Q: The target is a bacterial prealbumin-like fold domain-containing protein: GTFELIKVVEGNKEKRIPNVTFEIRRASDDALVETVTTGSDGRVSLKLDAGDYYAVETEAAKGFKLDATRHYFTMKNGKNTTLTVENKP

The starting minibinder is: NGGSPSAVTTDDENVSPEDAELQQDFLRRIVELRRRIAAGEGPVTDAEFAVLLELIDGIENESVREEAMDIFEDLVEETAEAAARAAQ

Co-folded model of the target and the binder:
């Protein structure tokens, strides 16, 4: 299915954060699947096979502290998944 | 201070930070248990199942709770399949 990551300011889902780089890793073995960067609208998408994953921020946007928390998500066949990640400014 | 763990994996926009935190704790535990099952390193215990159900029960958003329950049911099935293989 399609995975979409949306980066927003904490408490304001309409305030999108572009140019944040994440690694998408398979949760079972921590293998790197893709490195993605949010676009001008704070979003990025890719197709992923079914399985458990996490997204971890590796390069913060200007004016934000890097938050290397692992954000887990699960992809199922035939389902799209959206992960919304909030950062404090 | 690394920021908020306010990530959520549903398309429902009315998810509280508390529900998001419970979902992340739940998924972390699911990942660990799935790793153990795949490695053959022992069965999921009743206490571990109870913790997962407590996390689900604490989630207020219906869509987030339903997704967590679906994943929990998958884990139960995976555990039963592993037990069946071990019994052969």

Where do they meet?

A: The binder's strand runs beside target T84 and E86, its first helix covers target Y72, A27 and D52, and its third helix reaches target T74 and K76. All structures and outcomes here are computed predictions, not measurements.

Q: What about S to R at binder position 4 with Q to V at position 24?

A: S4 has no steady contact, while Q24 rests against target H71 and Y72, hydrogen bonding to the latter's backbone. The calculation strongly disfavors this mutant. It cannot be placed reliably; losing that bond may matter, but neither edit is isolated.

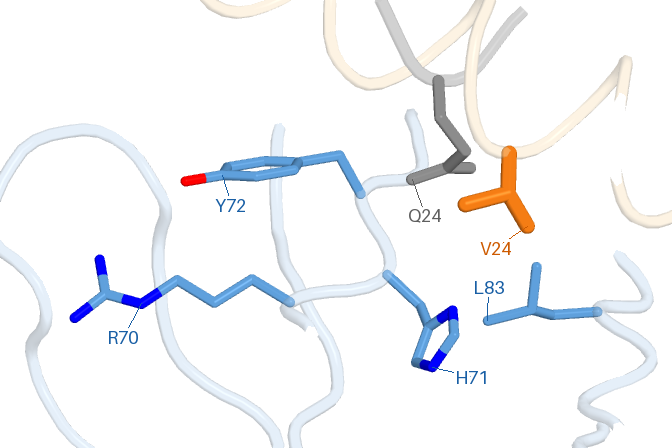
Q to V at position 24 near target H71 and Y72, with the old side chain gray, the new orange and target residues blue. In every panel, a dashed line is a polar contact in that particular model; the description keeps to bonds found in a majority of the models.

Q: And R to Y at position 35?

A: R35, in the first helix, hydrogen bonds to the backbone of target A27 and S28 and pairs with target D30. Tyrosine is heavily disfavored. It only grazes target S28, suggesting that a rigid ring fits this loop poorly.

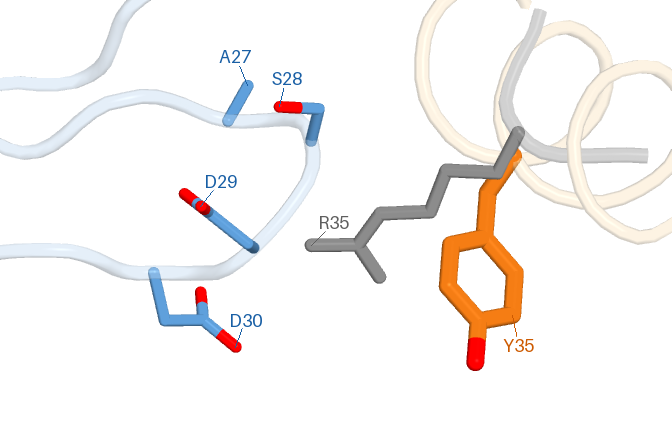
R to Y at position 35, beside target A27, S28 and D30.

Q: P to S at position 5 with E to Y at position 67?

A: Neither original residue has a steady contact. The calculation favors the pair, making this the template, the design that receives further edits. In the strand, S5 hydrogen bonds to target D67 and H71; in the third helix, Y67 bonds to the backbone of target T74. Either could explain the gain.

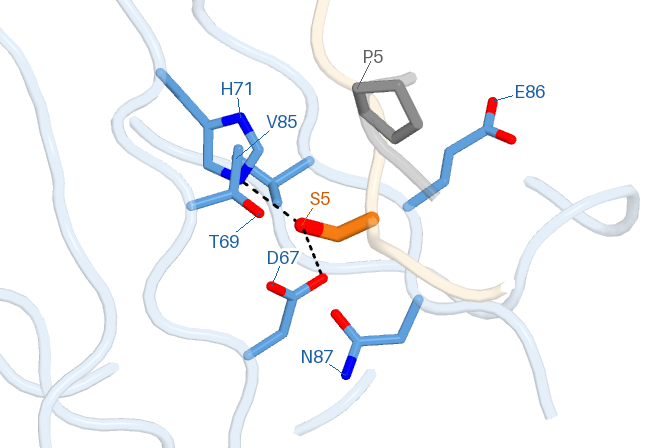
P to S at position 5, near target D67, H71 and N87.

Q: What if S goes to Y at position 5?

A: Besides those bonds, S5 touches target N87. Tyrosine is favored and joins the template. It lies against target E10, E86 and K88 and takes over binder S6's backbone pairing with E86, while binder S4 now bonds to target D67 and H71. The strand seems to slip into a better register.

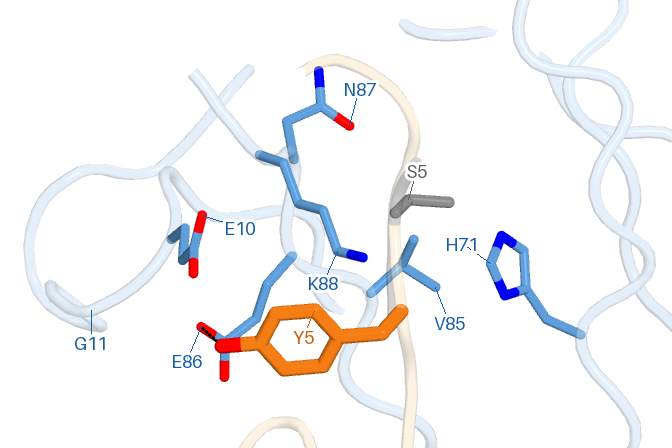
S to Y at position 5, near target E10, E86 and K88.

Q: G to E at position 3 with A to I at position 83?

A: G3 pairs backbones with target K88, and A83 has no steady contact. This mutant is favored and becomes the template. E3 keeps the pairing and adds a salt bridge to that lysine, a plausible cause, though I83 could contribute without contact.

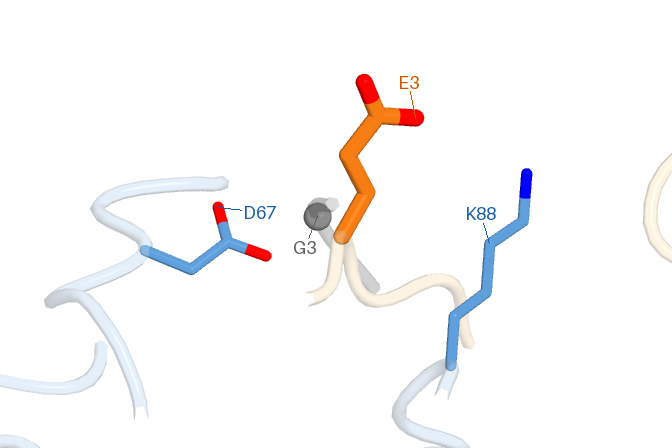
G to E at position 3, near target D67 and K88.

Q: E to N at position 3 with R to E at position 35?

A: E3 holds target K88, and R35 bonds to target A27 and S28. The calculation is indifferent, so the template stays. N3 keeps only the backbone pairing, E35 still leans on target S28, and binder E21 gains a possibly compensating salt bridge to target K88. Position 35 apparently needs fit more than positive charge.

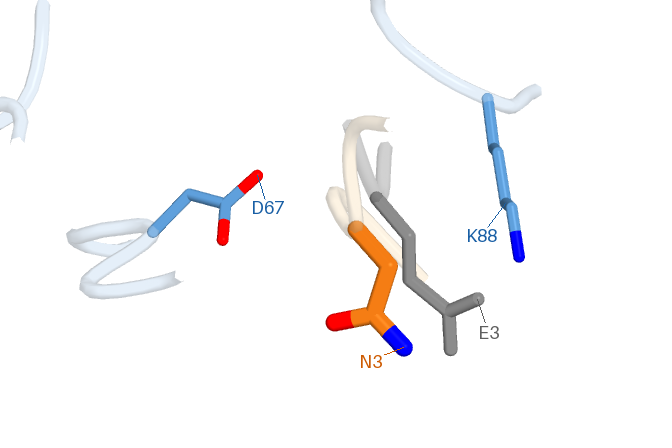
E to N at position 3, near target D67 and K88.

Q: E to I at position 13 with R to Y at position 34?

A: E13 brushes target K13, and R34 forms a salt bridge with target D52. The result is disfavored. Both replacements make only glancing contact, and the lost bridge is a likely cost.

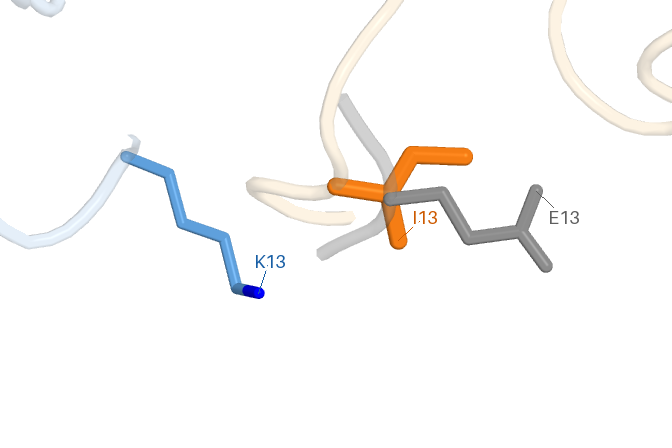
E to I at position 13, beside target K13.

Q: How about Y to E at position 5 with L to T at position 27?

A: Y5 engages target E10 and E86, while L27 sits against target Y72. Together the edits are strongly disfavored, and no dependable arrangement emerges. Glutamate may repel the target's acids, and threonine may cover the ring poorly.

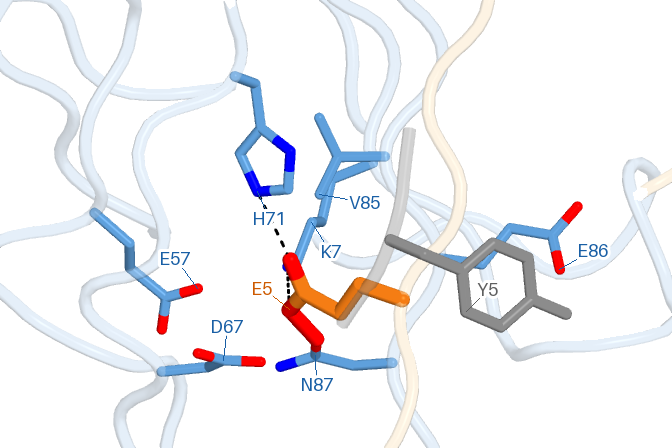
Y to E at position 5, near target D67, H71 and E86.

Q: D to E at position 11?

A: This loop residue bonds through its backbone to target K13. The edit is neither favored nor disfavored, and is not kept. E11 loses the contact, which suggests it contributes little.

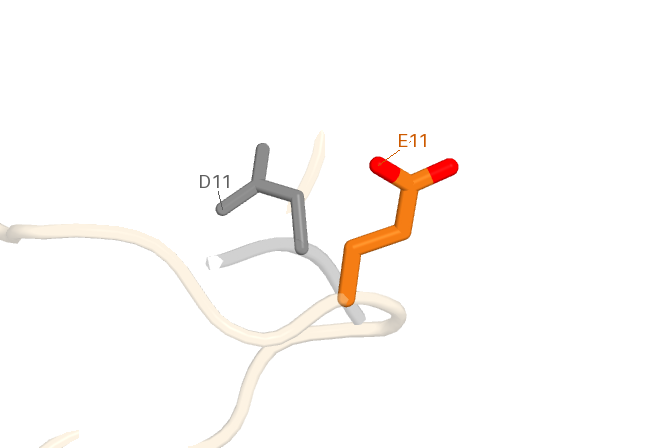
D to E at position 11, with no target residue near enough to draw.

Q: V to S at position 8 with N to D at position 14?

A: V8 nestles against target F73 and T81, and N14 bonds to the backbone of target G11. The calculation disfavors the combination. Neither replacement holds a contact, so lost nonpolar packing, a loosened loop or both may be responsible.

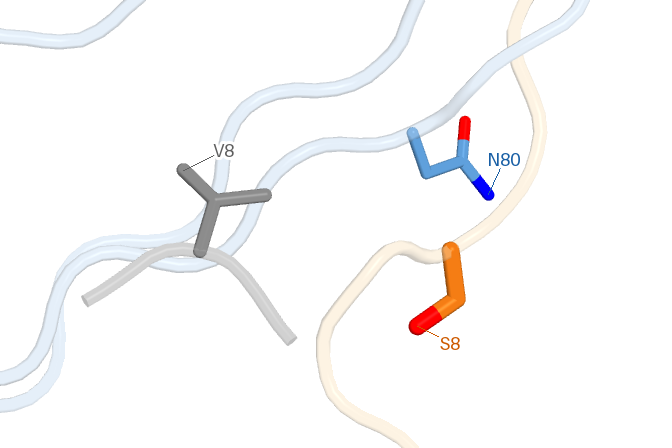
V to S at position 8 near target N80, with the old binder overlaid on the new pose.

Q: A to T at position 7 with V to L at position 31?

A: A7 pairs backbones with target T84, while V31 fits against target A27, D52 and Y72. This mutant is sharply disfavored. Both positions keep their partners, so their contacts don't explain it, although binder Y5, V8 and N14 lose some. Extra bulk may shift the fit.

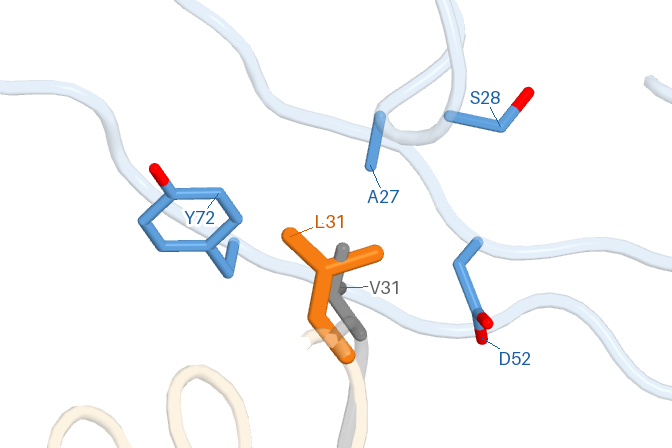
V to L at position 31, among target A27, D52 and Y72.

Q: R to P at position 34?

A: R34 supplies the salt bridge to target D52. Proline is strongly disfavored. The bridge disappears, as does binder V8's contact with target F73. Lacking a backbone hydrogen bond donor, proline probably also distorts the helix.

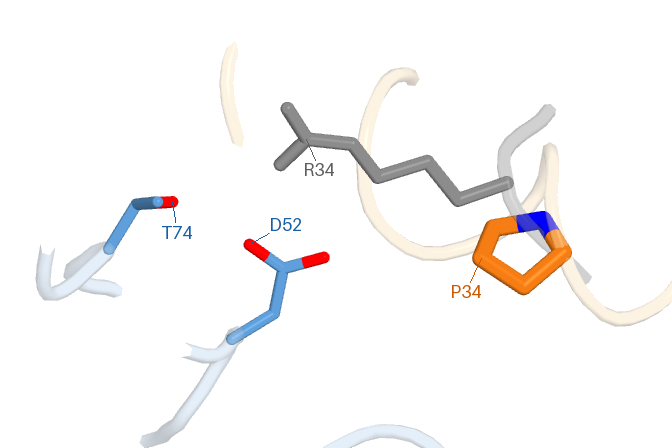
R to P at position 34, near target D52 and T74.

Q: Y to F at position 5 with Y to E at position 67?

A: Y5 hydrogen bonds to target E10, and Y67 to the backbone of target T74. The pair comes out disfavored. F5 keeps the packing and backbone pairing but has no hydroxyl for target E10, while E67 turns to target K79. That new salt bridge apparently cannot offset the losses.

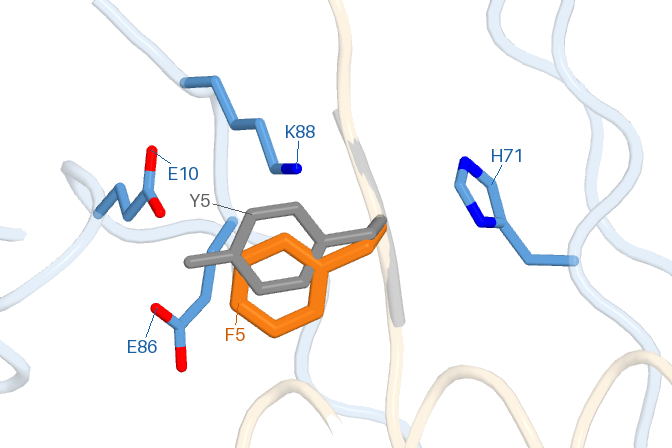
Y to F at position 5, near target E10, E86 and K88.

Q: N to D at position 14 with D to Q at position 70?

A: N14 bonds to target G11, and D70 skims target K76 and K79. The calculation disfavors this mutant. D14 and Q70 merely graze target K13 and K76, respectively. Aspartate cannot donate asparagine's side-chain hydrogen bond, which may hurt both mutants carrying it, though it never appears alone.

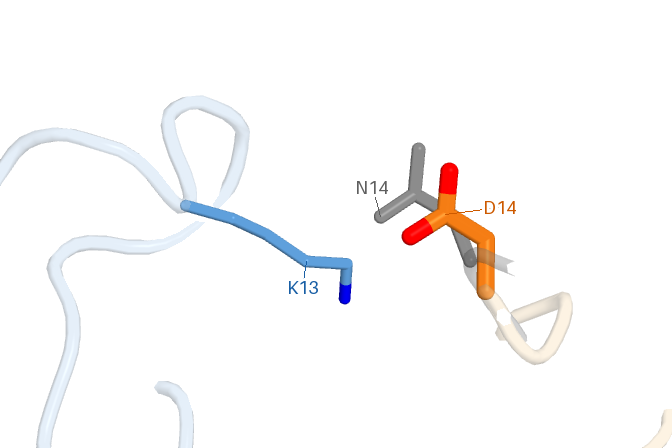
N to D at position 14 near target K13, with the old binder overlaid on the new pose.

Q: A to D at position 7?

A: A7 makes the backbone pairing with target T84. Aspartate is disfavored. It keeps that pairing and gains a salt bridge to target K13, but sits near target E86, where repulsion may outweigh the gain.

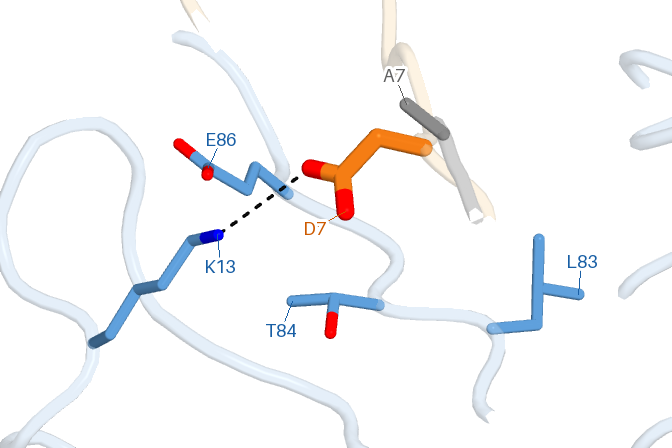
A to D at position 7, near target K13, T84 and E86.

Q: S to N at position 6 with V to L at position 31?

A: S6 bonds to target H71 and tucks against target L83 and V85; V31 meets target A27, D52 and Y72. The edits are disfavored by a wide margin. L31 retains its partners, but N6 only brushes target T82. Asparagine may crowd the strand, yet both mutants with L31 fare very badly, so leucine is also suspect.

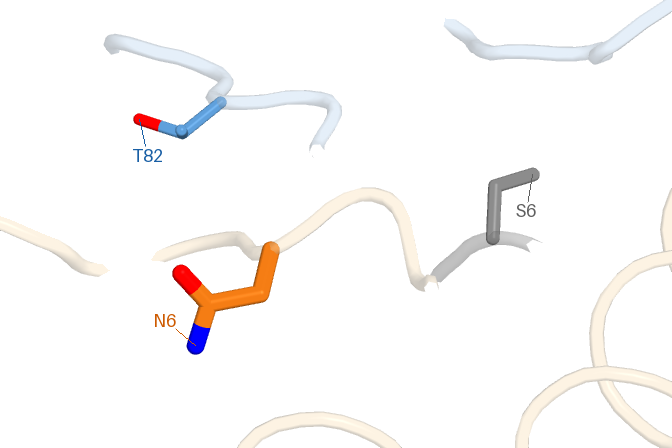
S to N at position 6 near target T82, with the old binder overlaid on the new pose.

Q: Which design is best overall?

A: The template carrying E3, Y5, Y67 and I83, which the calculation greatly favors over the start: NGESYSAVTTDDENVSPEDAELQQDFLRRIVELRRRIAAGEGPVTDAEFAVLLELIDGIENESVREYAMDIFEDLVEETAEAIARAAQ

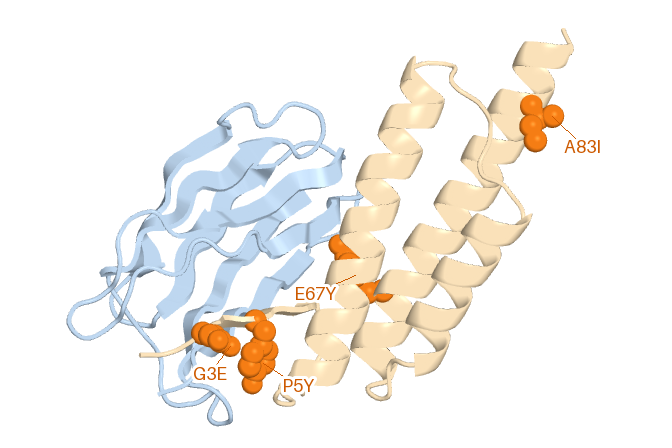
The final complex, with the target pale blue, the binder pale orange and side chains that differ from the start as orange spheres.

Q: So what does this target want from a binder?

A: The predictions favor a strand paired along target T82 to K88, with tyrosine at binder position 5 against target E10 and E86, small residues at 6 and 7, and a nonpolar one at 8. Glutamate at 3 suits target K88 but seems replaceable, and asparagine at 14 suits the backbone of target G11.

From the helices, they favor binder Q24, L27 and a compact V31 around target Y72, arginine at 34 for target D52, a flexible polar side chain at 35, and tyrosine at 67 for target T74.

They argue against aspartate at 7, proline at 34 and tyrosine at 35. Less certainly, because the evidence comes from paired edits, they also discourage acids at 5 or 14 and extra bulk at 6 or 31.